Interviewer: The target is cell division protein ZapA from Bacteroidales: MDNSQTHMADSNKLVIQLRIGSQMHTISVQRSQEEIYRKAAKLINDKLGRYAQTYPNQTIEKYMSISILDFAVQALQLEQVQNTAPFVASMEALTSEIEDTLKKEDD

The starting antibody Fv is: VH: EVQLQESGPSLVKPSQTLSLTCSVTGDSITRGDWSWIRKFPGNKLEYMGYISGSGYTEYHPSLKSRISITRDTSKNQHYLQLSSVTTEDTATYYCANGLLEYWGEGTLVTVSA VL: DIVLTQSPATLSVTPGDSVSLSCRASQSVFLALHWYQQKSHESPRLLIKYVSKLESGIPSRFSGSGSGTDFTLSINSVETEDFGMYFCQQDFKEPWTFGGGTKLEIK

Predicted structure:
Amino acid sequence: MDNSQTHMADSNKLVIQLRIGSQMHTISVQRSQEEIYRKAAKLINDKLGRYAQTYPNQTIEKYMSISILDFAVQALQLEQVQNTAPFVASMEALTSEIEDTLKKEDD
Amino acid sequence: EVQLQESGPSLVKPSQTLSLTCSVTGDSITRGDWSWIRKFPGNKLEYMGYISGSGYTEYHPSLKSRISITRDTSKNQHYLQLSSVTTEDTATYYCANGLLEYWGEGTLVTVSA
Amino acid sequence: DIVLTQSPATLSVTPGDSVSLSCRASQSVFLALHWYQQKSHESPRLLIKYVSKLESGIPSRFSGSGSGTDFTLSINSVETEDFGMYFCQQDFKEPWTFGGGTKLEIK
């Protein structure tokens, strides 16, 4: 039995418990990601609580579905921004090369 | 089985720092979360905050400017420090695991001149 | 902060009586509501988690019900060992909060 690889992986991982809605999740995360996972759980629960306050008497499944949709829309919107940012950076680099080329011809 | 025991001074003067130790046996404090709770005269319970197995901390917002939870993994202990205490901090202090399933015996801390 | 209001503040009963203790939340905590017992000179003891899940070693005469904002702890045929304080606690939204307690005492 070789436990050496398992022990190295375990030292870089944390087992944490996160409440999401009415469920407790036991998950393994990288030590560097503990904070963002805890913040994400709080963000989900805050959204569920806000929906329950604004639209009472719905099922938790309904609140979860709406929350998932909202996060998915936000994720798609962020993807569009990220795709545009590399394009803009590439255009700026090309513009700089053109300006350098024109300067050399004047010289 | 997880067991927790609080220790520290039972009397603290106003403006000083309250310092308590939680000694944990039966599990490693590097796993899971470890909490402090206090019970005021009149049976009011207040969740104070926790320290995680990696050392990440979160505190009750009303205490955030005065509270510190730290740990010593080699001793399997975590510590509560509460600065600038007043008589309103007189309470029985408990440590517990993160899900509040296992509690220490509690220690009464009186803040008095 | 989510306020948990317990009623009655004191409940005087004779052993053998059946009782219900109320906990009301100021906003929905879904099923993230737990019950503790505390006897004189003892630390709190978890009785029920997630509204209705009885902890190991807790007698079956204890039960819990409710959801959202209204919760009940029931004791069927109170025994002499049951006298003490009872607290509800929510861990849905930080800061986590406790109810003010119900004292169950012998008549």

Designer: All structures and binding effects described here are computed predictions, not measurements.

Interviewer: Numbering sequentially along the heavy chain (HC) and light chain (LC), what does LC K93R do in CDR-L3?

Designer: It is predicted to strengthen binding. The lysine only grazes target D46, whereas arginine forms a salt bridge with it and packs against both D46 and N45. Its broad guanidinium group probably reaches the carboxylate more easily. Neighboring LC F92 also gains contact with target L48. This design becomes the incumbent.

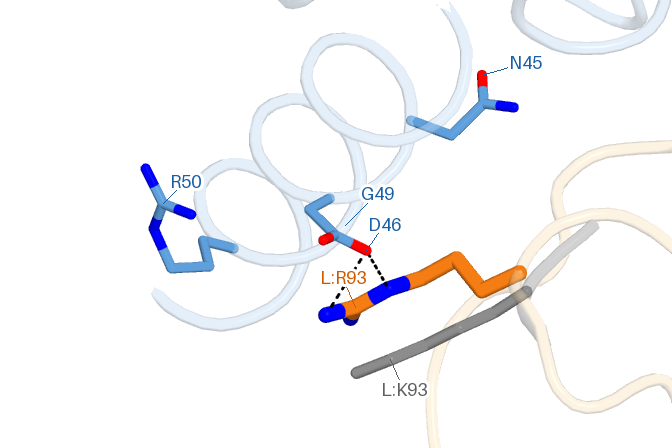
LC K93R near target N45, D46, G49 and R50, with the old side chain gray, the new one orange and target residues blue. Only one of the repeated predictions is pictured each time, with dashes for its possible hydrogen bonds; the text goes by what most predictions agree on, which may be fewer bonds.

Interviewer: What about LC F92H, next door?

Designer: Predicted affinity is lower, so phenylalanine stays. It rests against target G21, N45, L48 and G49, with a backbone hydrogen bond to N45. Histidine only brushes the surface, and despite some new packing elsewhere, LC L31 and LC Y50 lose hydrogen bonds. A smaller, more polar ring seems to fill this site poorly.

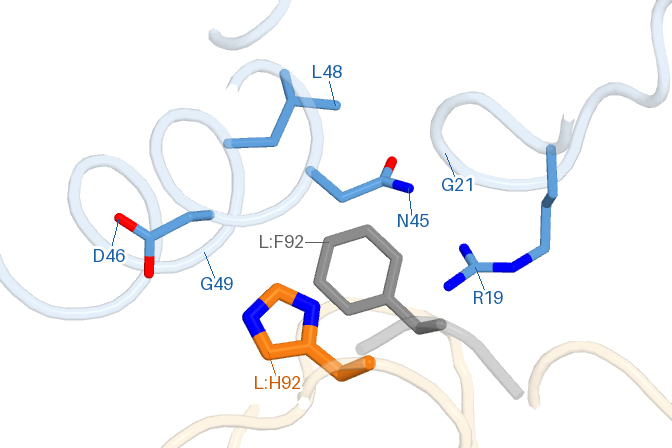
LC F92H with target R19, G21, N45, D46, L48 and G49.

Interviewer: How does HC D33S/LC F30H/LC Y50R fare?

Designer: It is predicted to be severely damaging and is dropped. In the incumbent, HC D33 pairs with target R38, LC F30 lies against target L48, A52, I60 and Y63, and LC Y50 hydrogen-bonds to target R19. The variant cannot be placed reliably, so its contacts are unknown. Losing a salt bridge, making a hydrophobic contact polar and putting a positive charge near R19 could each contribute.

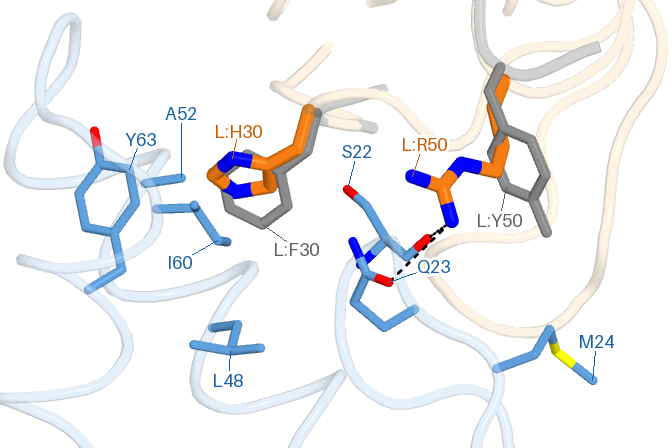
LC F30H/Y50R with target S22, Q23, M24, L48, A52, I60 and Y63.

Interviewer: And HC L99D, in CDR-H3?

Designer: Predicted affinity hardly moves. Leucine packs against target M24, while aspartate finds no stable partner, suggesting that this contact contributes little. The incumbent keeps leucine.

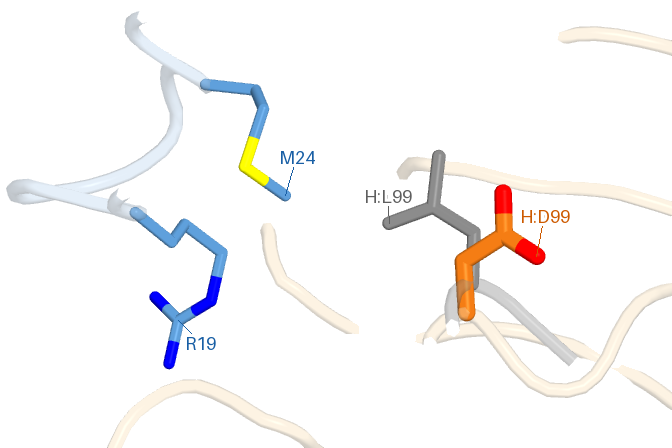
HC L99D with target R19 and M24.

Interviewer: What happens with LC Y50F, in CDR-L2?

Designer: The substitution is predicted to be tolerated, with no gain, and is not kept. Tyrosine packs on target R19 and hydrogen-bonds to it. Phenylalanine, lacking the hydroxyl, lies against target M24 instead. Either that hydrogen bond is worth little or the new packing offsets its loss.

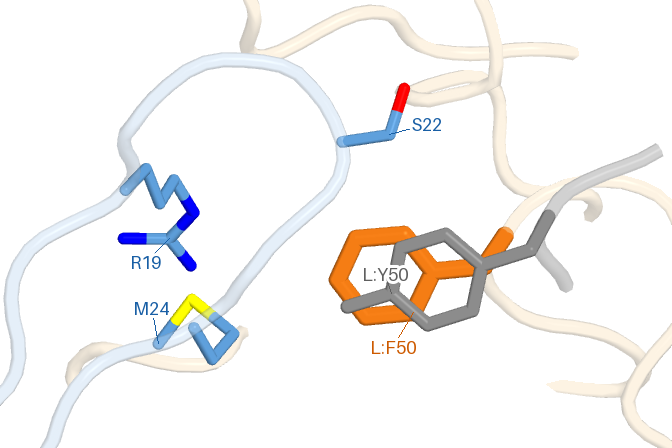
LC Y50F with target R19, S22 and M24.

Interviewer: The next step is LC S28L, in CDR-L1.

Designer: Predicted binding is essentially unchanged. Serine skims target A52, and the larger leucine settles against it. LC R93 gains packing on target G49, but LC F30 loses target L48, so the changes may cancel. Serine stays.

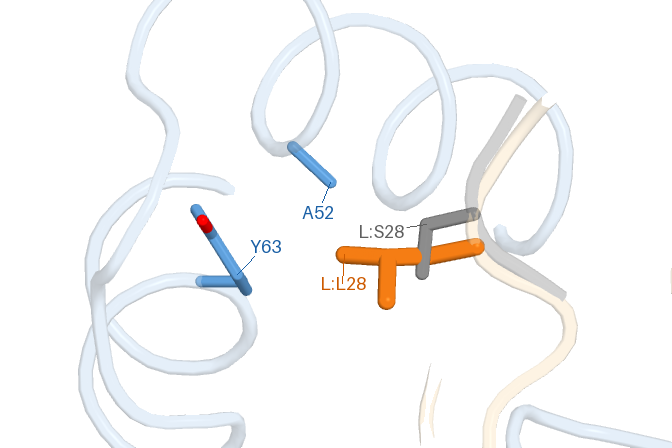
LC S28L with target A52 and Y63.

Interviewer: And LC L31I, in the same loop?

Designer: That is predicted to be neutral and is not adopted. Leucine's backbone hydrogen bond to target S22 gives way to packing by isoleucine on the same residue, apparently an even trade.

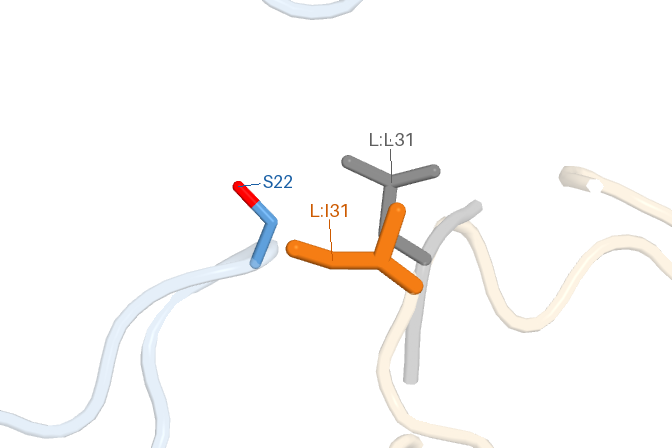
LC L31I with target S22.

Interviewer: What comes of HC R31S/LC L31E/LC E94D?

Designer: The combination is predicted to be advantageous and becomes the incumbent. The contacts do not explain why. HC position 31 has no lasting target contact before or after, LC E31 keeps the backbone hydrogen bond to target S22, and LC D94 keeps the packing and salt bridge with target K42. LC Y50 even loses its hydrogen bond to target R19, and LC R93 sits close to the like-charged target R50. A more negative binder may suit a site bearing R19, R38 and K42, but no single substitution can take the credit.

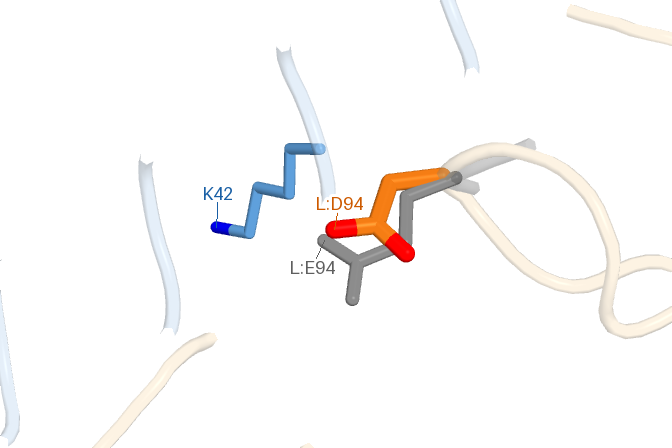
LC E94D with target K42.

Interviewer: From there, what does LC E31K/R93T/D94E do?

Designer: It is predicted to weaken binding, so the incumbent stands. LC K31 still bonds to target S22 through its backbone, and LC E94 still pairs with target K42. LC T93, however, is too short for more than a glancing contact with target D46. The salt bridge and the packing on target N45 disappear, and LC F92 loses target L48. These losses are a plausible cause, though the charge reversal at LC position 31 may also matter.

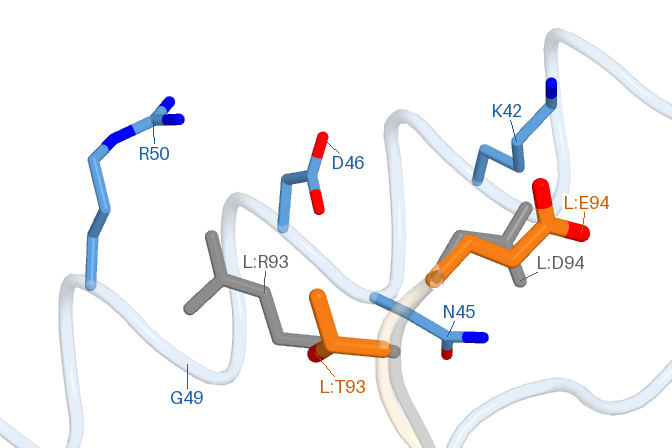
LC R93T/D94E with target K42, N45, D46, G49 and R50.

Interviewer: What about HC Y50D/LC D91L/LC R93K?

Designer: Predicted affinity is far lower, and the set is discarded. HC Y50, in CDR-H2, packs on target R38 and hydrogen-bonds to it, while aspartate makes no stable contact despite its complementary charge. LC L91 retains the packing and backbone hydrogen bond with target R19 but cannot form the salt bridge. LC K93 gives up the bridge to target D46, and LC F92 and LC D94 lose contacts too. With so much disturbed, the cost cannot be divided among the substitutions.

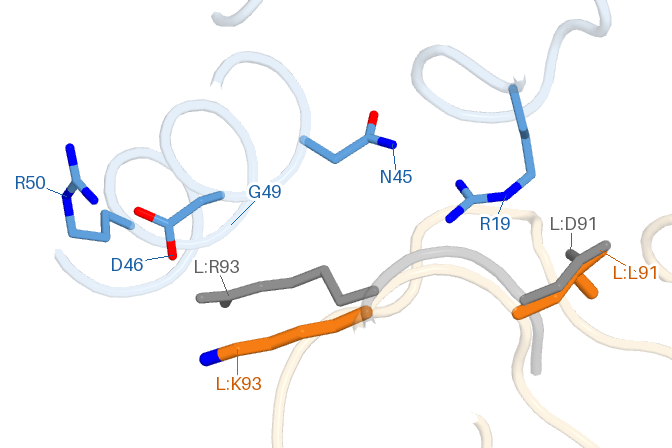
LC D91L/R93K with target R19, N45, D46, G49 and R50.

Interviewer: How does LC F92S compare with the incumbent?

Designer: It is predicted to be damaging and is not kept. Serine makes a backbone hydrogen bond to target R19 but surrenders the ring's packing on target G21, N45, L48 and G49, along with the hydrogen bond to N45. LC F30 and LC R93 pick up contact with G49, apparently without compensating. Together with the histidine result, this suggests a need for hydrophobic bulk over the surface that the target's glycines leave open.

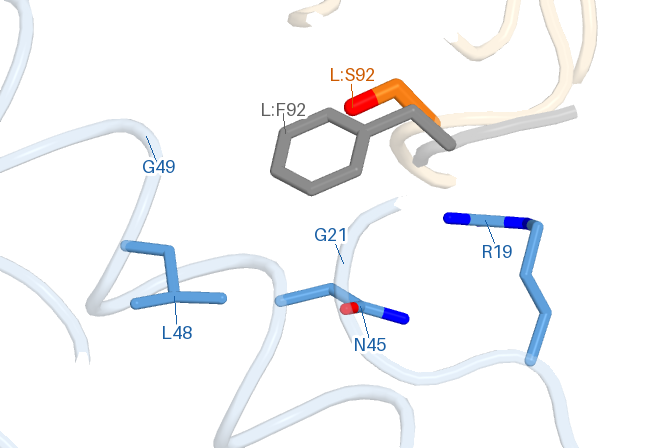
LC F92S with target R19, G21, N45, L48 and G49.

Interviewer: And LC S28Y/D91T/R93Q?

Designer: Binding is predicted to weaken, leaving the incumbent in place. LC Y28 packs on target A52, which serine only skims. LC T91 keeps just the backbone hydrogen bond to target R19, and LC Q93 offers target D46 a hydrogen bond in place of a salt bridge. HC L99 and LC F92 also lose some packing. The missing charge pairs probably outweigh the added contact, though neither is isolated here.

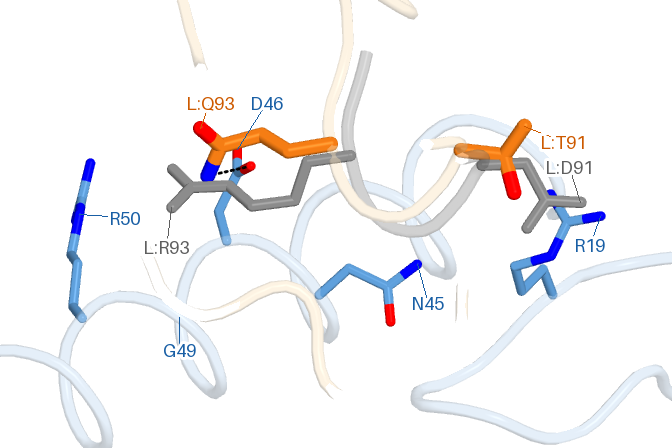
LC D91T/R93Q with target R19, N45, D46, G49 and R50.

Interviewer: What does LC Y50E do?

Designer: Predicted affinity is higher, making this the new incumbent. Tyrosine by now only packs on target R19, while glutamate both packs and forms a salt bridge. LC H34 gains a hydrogen bond to R19, and HC L99 and LC E31 gain packing on target Q17 and S22, respectively. LC D91 keeps its salt bridge but loses its other contacts with R19, and LC F92 loses target L48. Since phenylalanine makes no predicted difference here, charge complementarity is the likely benefit.

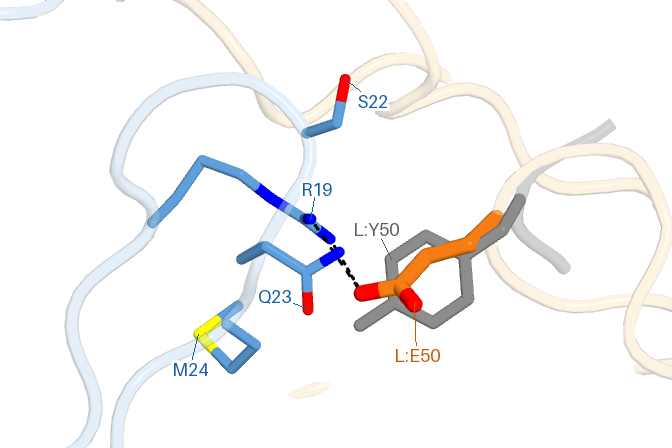
LC Y50E with target R19, S22, Q23 and M24.

Interviewer: And LC E31T, on that background?

Designer: It is predicted to be tolerated, without improvement, so glutamate remains. The packing and backbone hydrogen bond with target S22 give way to a hydrogen bond from threonine. A negative charge seems unnecessary at this position.

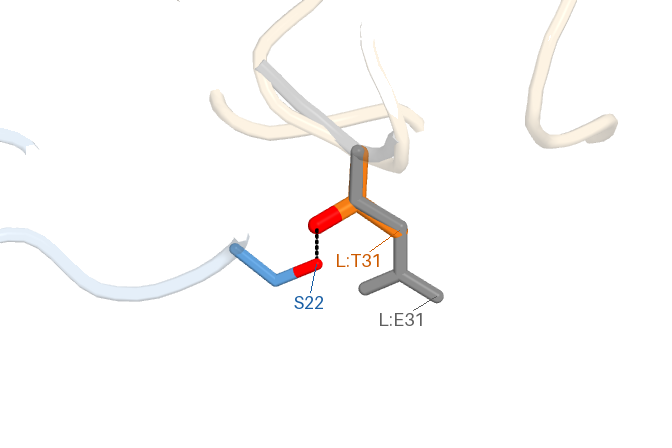
LC E31T with target S22.

Interviewer: What about LC D94E alone?

Designer: Predicted affinity stays about the same, and aspartate is retained. Both acids pack on target K42 and form a salt bridge with it, so side-chain length appears to matter little.

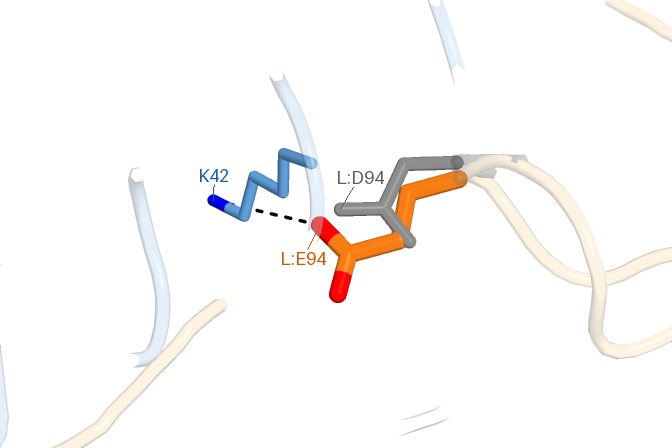
LC D94E with target K42.

Interviewer: Which design is best overall?

Designer: The one carrying HC R31S and LC L31E/Y50E/K93R/E94D. It is predicted to bind far more strongly than the start, with a confidently modelled interface. Its sequence is: VH: EVQLQESGPSLVKPSQTLSLTCSVTGDSITSGDWSWIRKFPGNKLEYMGYISGSGYTEYHPSLKSRISITRDTSKNQHYLQLSSVTTEDTATYYCANGLLEYWGEGTLVTVSA VL: DIVLTQSPATLSVTPGDSVSLSCRASQSVFEALHWYQQKSHESPRLLIKEVSKLESGIPSRFSGSGSGTDFTLSINSVETEDFGMYFCQQDFRDPWTFGGGTKLEIK

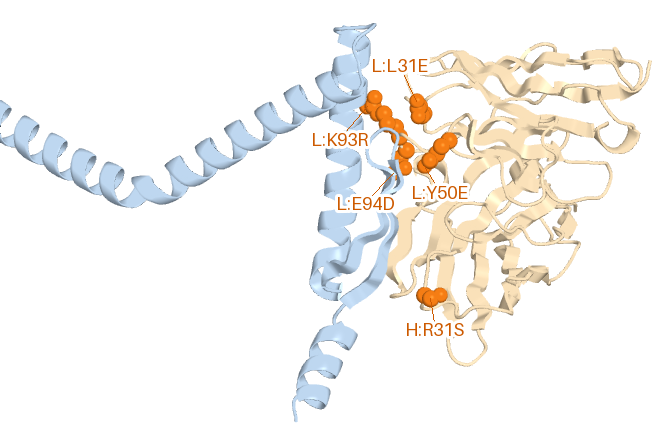
The whole final complex, with the target pale blue, the binder pale orange and side chains that differ from the start as orange spheres.

Interviewer: So what does this target want from a binder?

Designer: The predictions favor well-placed complementary charges beside hydrophobic packing. The clearest preferences are glutamate at LC 50 for target R19, arginine at LC 93 for target D46, and phenylalanine at LC 92 over target G21, N45 and G49. Either acid at LC 94 serves target K42, which also pairs with HC E58.

They also favor keeping LC D91 on target R19, HC D33 and HC Y50 on target R38, and LC F30 against target L48, I60 and Y63, although these are changed only in combinations. HC S52, S54 and Y56 contact target E34 but are untested. LC 28, LC 31 and HC 99 look more permissive.

The changes to avoid, by these predictions, are smaller polar residues at LC 92, lysine in place of arginine at LC 93, and combinations that strip the charged partners from target R19, R38 or D46.